# Editing a minibinder against a Comamonadaceae DUF3024 family protein

Target, a DUF3024 family protein or one domain of it: MAFSEFEVRRIIKVVAGFVEKRRPPAYVRDQLDLMFSIEGQSVLLRQKRRLMDGEVIERPFAKATWVKTQQVWKLYWQRADLKWHSYEPAAAVSTIEAFCDVVDKDLYRCFWG

Starting binder, 63 residues: MLSEKTKKILKKLKKYLKALKEYSKEKGHGERYWRGWFLGIATIFFSPEQSEKILKKFEKELQ

Here is the predicted structure of the unmutated complex.
Amino acid sequence: MAFSEFEVRRIIKVVAGFVEKRRPPAYVRDQLDLMFSIEGQSVLLRQKRRLMDGEVIERPFAKATWVKTQQVWKLYWQRADLKWHSYEPAAAVSTIEAFCDVVDKDLYRCFWG
Amino acid sequence: MLSEKTKKILKKLKKYLKALKEYSKEKGHGERYWRGWFLGIATIFFSPEQSEKILKKFEKELQ
Repeated sequence: MAFSEFEVRRIIKVVAGFVEKRRPPAYVRDQLDLMFSIEGQSVLLRQKRRLMDGEVIERPFAKATWVKTQQVWKLYWQRADLKWHSYEPAAAVSTIEAFCDVVDKDLYRCFWG
Repeated sequence: MLSEKTKKILKKLKKYLKALKEYSKEKGHGERYWRGWFLGIATIFFSPEQSEKILKKFEKELQ
């Protein structure tokens, strides 16, 4: 069920490229930054924030989960209830590149506001 | 009635807005990019409503 080493490297290449394109400038990154992680069959996009007291928190806001039997990435976003909800406008996409494109465009202002 | 701490934060935020707009232009990003990141930073320090007002004010000052 876990991704192969080749699959992970490809996913990292695509998602890291997207994150580098979309992340804020270097001089802002101490306060607010964009990152990703791979957890099981899921890719998560996270924002790192430095709070006023100096505490650093990371909050996930977008998730894509690979469903091998269906050969799709199911897309989710985190709402104010802090639960993952299906991203109804594009509930599934066929490629990790399409996930990045959906998040980048954010047609319904769910990910970036 | 602004504290010195608040004045420093606002000055820093104004510098961030300038830098975000320049970087956005350099990288081919649009208004949604620099507006989104600016409000993300500003809301660390101010309410969402205050952050929007600050953005409006700084946009006028940087015109």

The site combined a nonpolar stretch of the target (Pro24, Pro25, Tyr27, Val28 and Leu32) with Gln31, Leu51, Met52, Trp112 and several arginines and lysines. The binder met it with its first two helices and the loop between them. All structures and binding effects here were computed, not measured.

## 1. Phe45Met

The Phe45Met variant was predicted to bind more weakly than the running best, here the starting design. On binder helix 2, Phe45 had rested against the target's Gln31 and Met52, whereas methionine kept only Met52. Binder Ile44 also picked up Met52, but that apparently did not replace the broad aromatic ring.

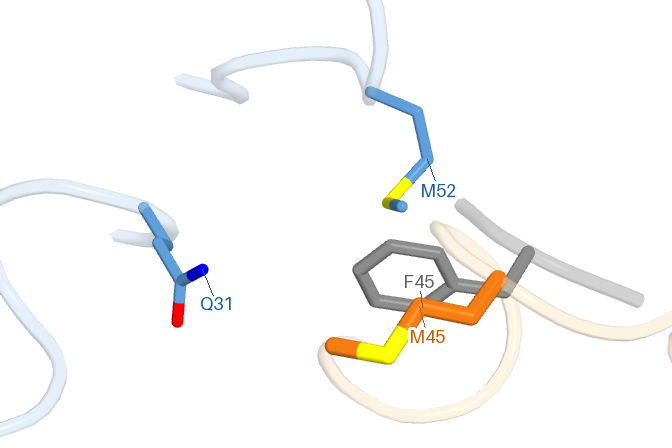
Phe45Met beside target Gln31 and Met52, with the old side chain gray, the new one orange and target residues blue. Each close-up shows one of several predicted models, with close polar atoms joined by dashes; a bond that most other predictions lack is treated as absent in the text.

## 2. Ala19Met, Leu20Val, Tyr33Gln and Gly40Asp

After these edits, the modelled binder held on far more loosely than the running best and had no reliable placement. Binder Ala19 and Leu20 had lain against target Tyr27 and Pro25, while binder Tyr33 and Gly40 had hydrogen-bonded to target Arg23 and Arg49. Both helices changed at once, so no single edit could be blamed.

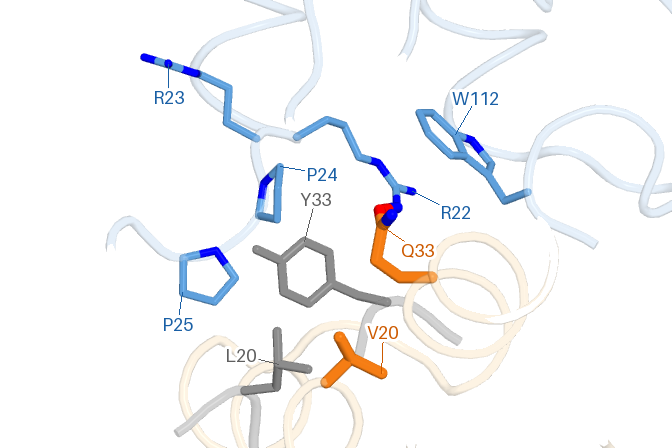
Tyr33Gln and Leu20Val near target Arg22, Arg23, Pro24, Pro25 and Trp112.

## 3. Ile44Val

With Ile44Val, predicted binding suffered. Isoleucine on binder helix 2 had fitted against target Gln31 and Leu51; valine, one carbon shorter, only grazed target Arg49, Arg50 and Met52. Binder Trp37 also lost target Trp112, and binder Phe45 lost target Gln31, suggesting a looser fit along the helix.

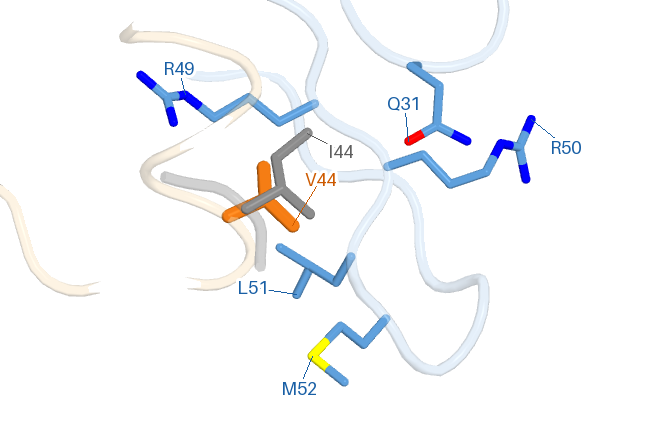
Ile44Val among target Gln31, Arg49, Arg50, Leu51 and Met52.

## 4. Tyr23Ser

The computed verdict on Tyr23Ser was improved binding. Serine kept tyrosine's contact with target Pro25, while the binder's Lys15, Tyr16 and Leu20 gained contacts with the target's Tyr27, Gln31 and Val28, respectively. Removing the bulky ring may have let helix 1 settle closer. This variant became the running best.

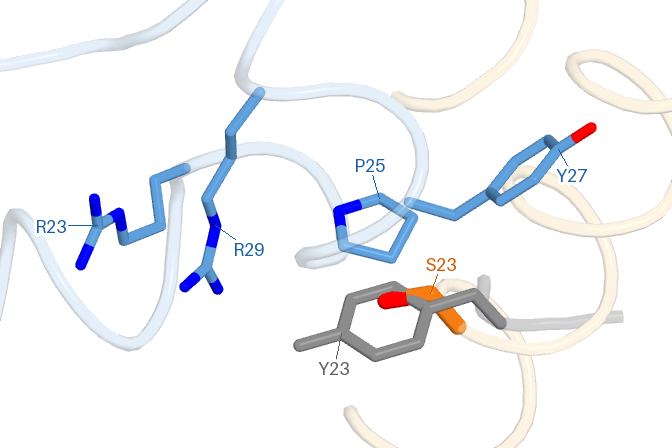
Tyr23Ser near target Arg23, Pro25, Tyr27 and Arg29.

## 5. Lys5Glu, Lys12Leu, Lys15Val and Trp37Asn

Adding these edits was expected to make binding far weaker, and no dependable complex emerged. Binder Lys5 and Lys12 had been peripheral, and Lys15 had leaned on target Tyr27. Binder Trp37 had hydrogen-bonded to the backbone of target Arg22 while nestling among target Pro24, Leu32, Leu34 and Trp112. A small, polar asparagine could hardly fill that space, making it the likeliest cause, though it was not tested alone.

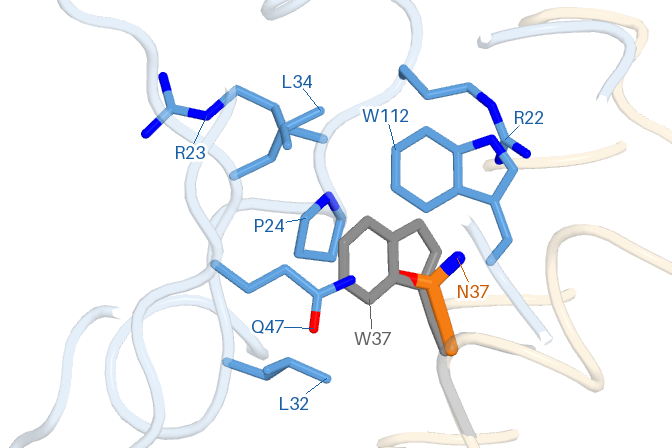
Trp37Asn, laid onto the earlier design's pose, among target Arg22, Pro24, Leu32, Leu34 and Trp112.

## 6. Arg32Leu

The Arg32Leu variant showed weaker predicted binding than the running best. Early in binder helix 2, arginine had formed a salt bridge with target Asp106 and hydrogen bonds to the backbone of target Lys105 and Asp106, despite lying near the like-charged target Arg109. Leucine only brushed Lys105 and Arg109, and probably offered little to such polar surroundings.

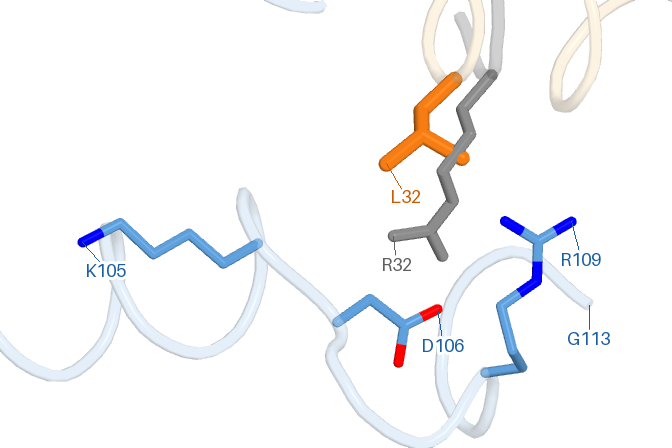
Arg32Leu near target Lys105, Asp106 and Arg109.

## 7. Ile9Met, Ser23Asp, Lys27Pro and Ile44Thr

After these edits, the binder was predicted to hold on far more loosely than the running best. New hydrogen bonds linked binder Asp23 to target Tyr27 and binder Thr44 to target Arg49, while binder Met9 skimmed target Met52. However, binder Pro27 lost lysine's bond to the backbone of target Glu20, and binder Lys15 left target Tyr27. Proline may have distorted the end of helix 1, and threonine offered target Leu51 less nonpolar surface, but these effects were not separated.

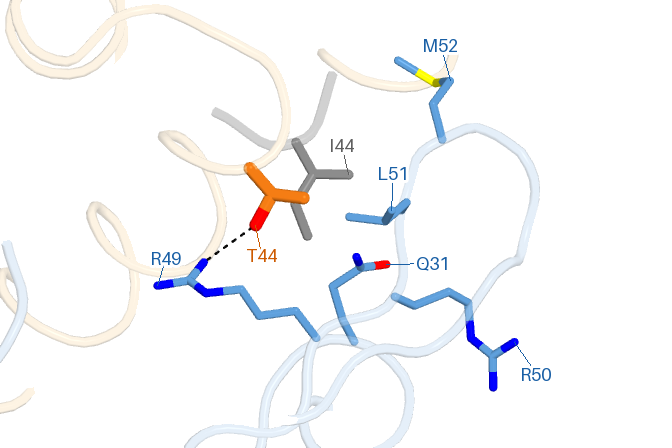
Ile44Thr among target Gln31, Arg49, Arg50, Leu51 and Met52.

## 8. Leu20Ile, Ile41Thr, Ile44Tyr and Phe45Leu

With this combination, modelled binding suffered badly and the binder's position became uncertain. The original side chains had together covered the target's Pro25, Val28, Gln31, Leu32, Leu51 and Met52. Changing their branching, polarity and size together plausibly spoiled a close-fitting surface, even though the replacements were largely hydrophobic.

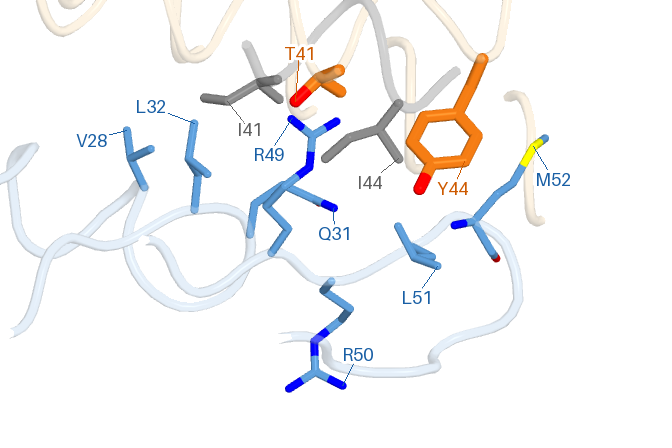
Ile44Tyr and Ile41Thr, laid onto the earlier design's pose, near target Val28, Gln31, Leu32 and Leu51.

## 9. Arg32Glu

The predicted verdict on Arg32Glu was steady binding. Glutamate gave up the bonds to target Lys105 and Asp106, but avoided the like-charge clash with target Arg109 and formed a salt bridge with target Arg22. Set beside the leucine result, this suggested that either charge could serve here if it found a partner. The edit was not kept.

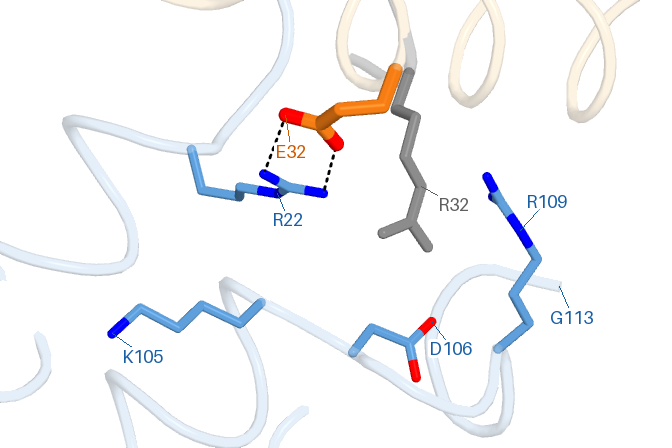
Arg32Glu near target Arg22, Lys105, Asp106 and Arg109.

## 10. Ile44Val

Adding Ile44Val, this time to the binder carrying Ser23, was expected to weaken binding. Valine retained target Leu51 and added target Met52, so the contacts did not explain the decline. The agreement with variant 3 nevertheless pointed to a preference for isoleucine's extra bulk.

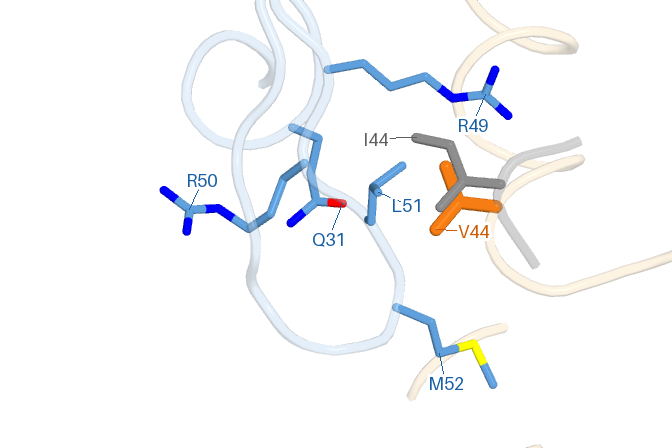
Ile44Val beside target Leu51 and Met52.

## 11. Gly40Gln

The Gly40Gln variant was predicted to bind more strongly than the running best. Glycine, midway along binder helix 2, had scarcely reached target Leu32 and Arg49. Glutamine hydrogen-bonded to target Gln47, Arg49 and the backbone of Trp112, and binder Tyr16 gained a bond to target Gln31. A long amide that can both donate and accept hydrogen bonds appeared well suited to this gap. The edit was carried forward.

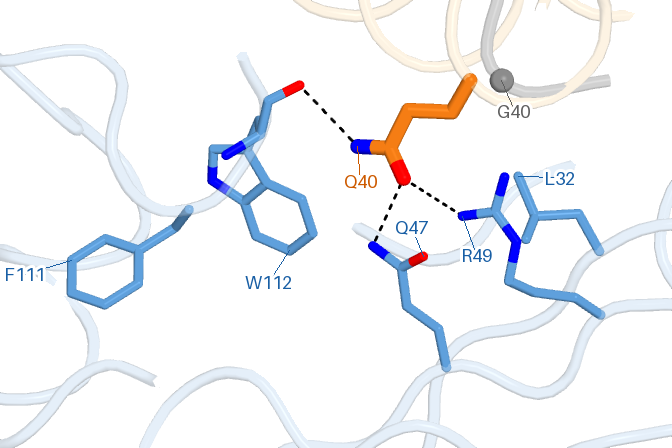
Gly40Gln among target Leu32, Gln47, Arg49, Phe111 and Trp112.

## 12. Tyr33Gly

After Tyr33Gly, the modelled binder held on far more loosely than the running best. Tyrosine had lain along target Arg22 and hydrogen-bonded to the backbone of target Arg23; glycine left only a faint touch on Arg22. Binder His29 and Arg32 also lost their bonds to the backbone of target Lys21 and Lys105. The ring probably braced this whole region, and glycine may also have made the helix less stable.

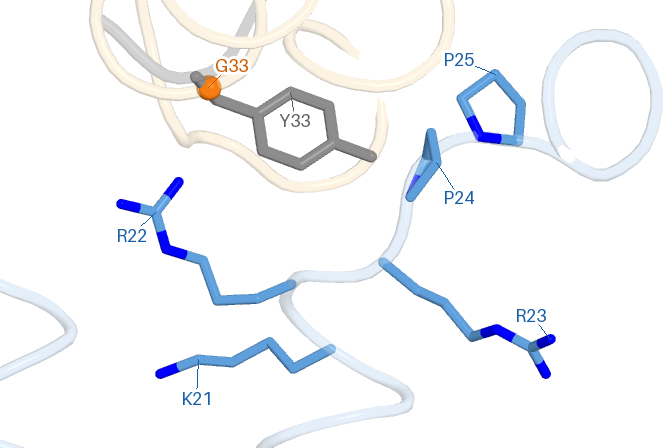
Tyr33Gly beside target Lys21, Arg22, Arg23, Pro24 and Pro25.

## 13. Gln40Met

With Gln40Met, computed binding declined. Methionine made nonpolar contact with target Leu32 and Trp112 but lost all of glutamine's hydrogen bonds. Since the side chains are similar in length, glutamine's advantage seemed to come from its polar tip more than from filling space.

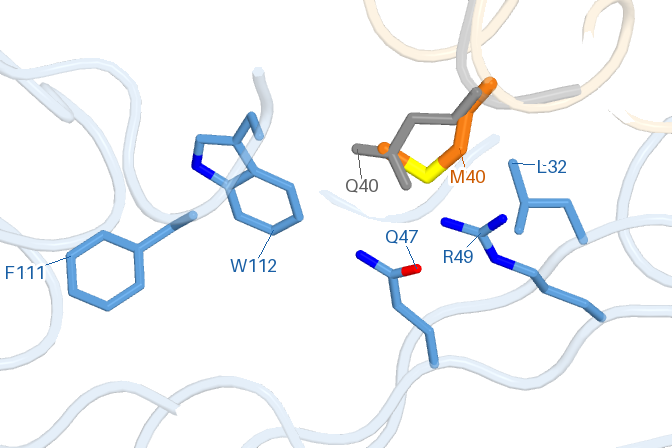
Gln40Met among target Leu32, Gln47, Arg49, Phe111 and Trp112.

## 14. Lys5Gly, Tyr33Val, Ile41Pro and Ile44Val

The predicted verdict on these edits was much worse binding, with no trustworthy docked structure. Binder Lys5 had contributed little contact, but the set removed Tyr33's ring, shortened Ile44, and put a helix-breaking proline where Ile41 had met target Gln31 and Leu32. Any of these could have contributed.

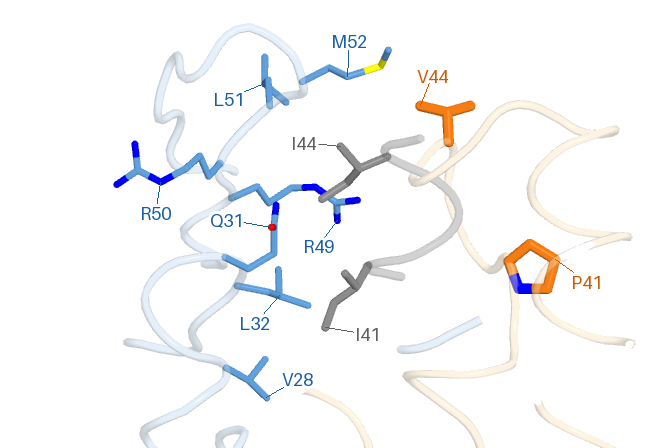
Ile44Val and Ile41Pro, laid onto the earlier design's pose, near target Gln31, Leu32 and Leu51.

## 15. Glu52Arg

Adding Glu52Arg was expected to leave binding about the same. Neither side chain at this position on binder helix 3 made lasting contact with the target, which probably explained why reversing the charge mattered so little. Glutamate was retained.

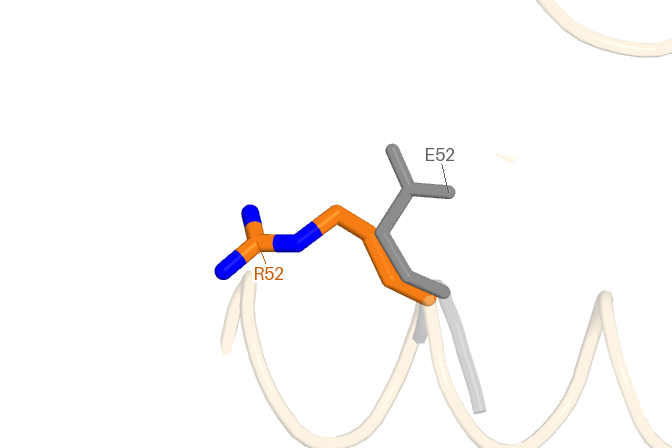
Glu52Arg, with no target residue close enough to be drawn.

## 16. His29Tyr

The His29Tyr variant showed predicted binding on par with the running best. In the binder's loop, tyrosine kept histidine's packing against target Lys21 and Arg22 but traded a bond to the Lys21 backbone for one to target Asp104. Binder Lys27 gained bonds to the target's backbone, while binder Tyr16 lost its bond to target Gln31. Gains and losses apparently balanced, and histidine stayed.

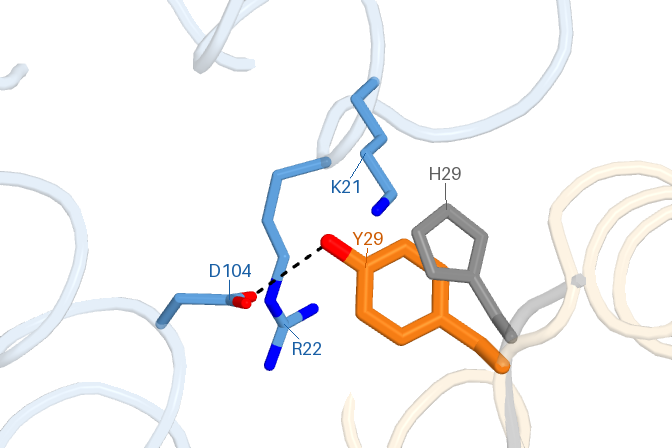
His29Tyr near target Lys21, Arg22 and Asp104.

## 17. Ile41Leu, Glu52Gln, Leu55Phe and Lys57Ile

After these edits, the binder was predicted to hold on more tightly than the running best. Binder Leu41 kept target Gln31 and Leu32 and also reached target Val28. On helix 3, binder Gln52 just grazed target Arg109, while Phe55 and Ile57 made no stable target contact. Binder Arg32 lost both its salt bridge to target Asp106 and its clash with target Arg109, though binder Arg35 now neared that arginine.

Leucine's fit was a plausible cause, but helix 3 might have helped indirectly, and no edit was isolated. All four were kept.

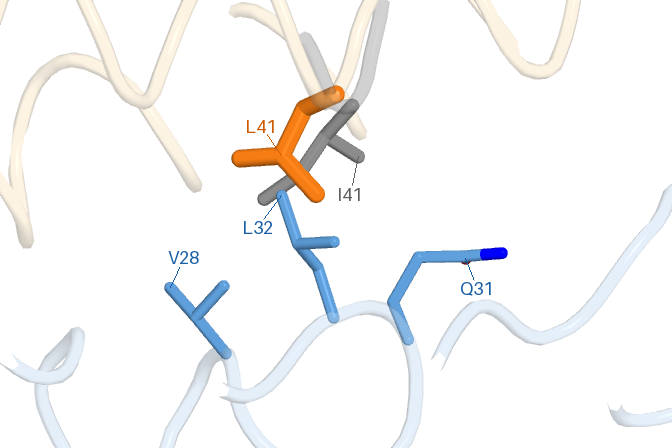
Ile41Leu against target Val28, Gln31 and Leu32.

## 18. Gly36Trp

With Gly36Trp, predicted binding suffered greatly. Glycine on binder helix 2 had only skirted target Trp112, whereas tryptophan pressed against it and hydrogen-bonded to its backbone. Yet binder Lys15 lost target Tyr27, binder Tyr16 lost target Gln31, and binder Arg32 again approached target Arg109. The large ring may have levered helix 1 away from the target. Glycine stayed.

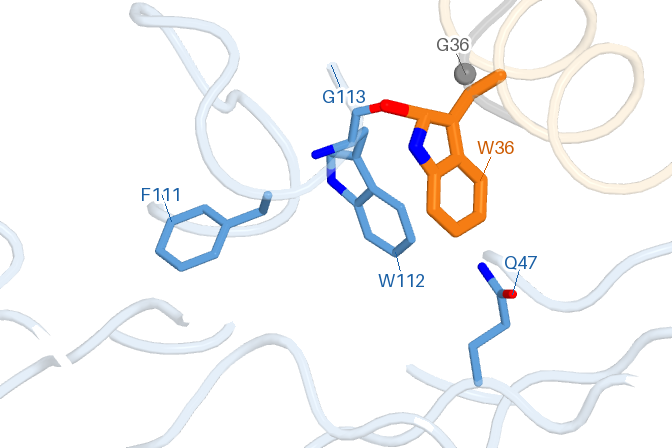
Gly36Trp near target Gln47, Phe111, Trp112 and Gly113.

## What the target wants from a binder

The best design was variant 17, carrying Tyr23Ser, Gly40Gln, Ile41Leu, Glu52Gln, Leu55Phe and Lys57Ile. It was predicted to bind far better than the start, with a confidently modelled interface.

Final binder: MLSEKTKKILKKLKKYLKALKESSKEKGHGERYWRGWFLQLATIFFSPEQSQKIFKIFEKELQ

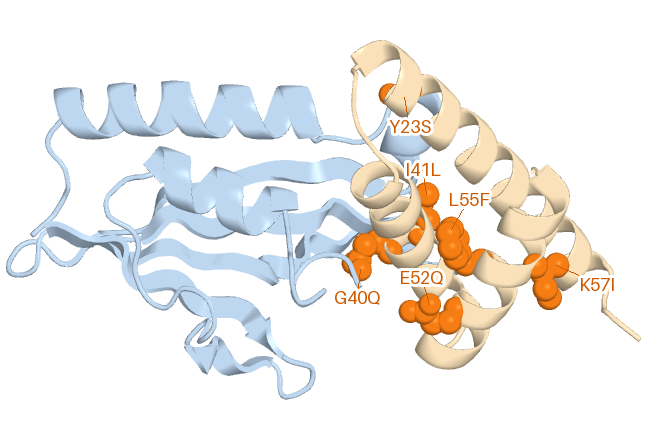
The whole final complex, with the target pale blue, the binder pale orange and side chains that differ from the start as orange spheres.

The predictions favored an interface built around binder helix 2. Its Tyr33 and Trp37 combined aromatic packing with hydrogen bonds to the backbone of target Arg23 and Arg22, although Trp37 was never edited alone. Its Gln40 supplied a long polar side chain for target Gln47, Arg49 and Trp112. Binder Leu41, Ile44 and Phe45 provided substantial nonpolar side chains for target Val28, Gln31, Leu32, Leu51 and Met52.

On helix 1, the predictions favored a small serine at position 23, with binder Lys15, Tyr16, Ala19 and Leu20 covering target Pro25, Tyr27, Val28 and Gln31. Binder position 32 accepted either charge, position 29 took histidine or tyrosine, and position 52 tolerated a charge reversal.

They argued against removing the ring at binder position 33 or 45, shortening Ile44, placing a nonpolar side chain at 32 or 40, and crowding position 36 with tryptophan. Prolines within the helices appeared only in combined edits, but both such variants had far weaker predicted binding.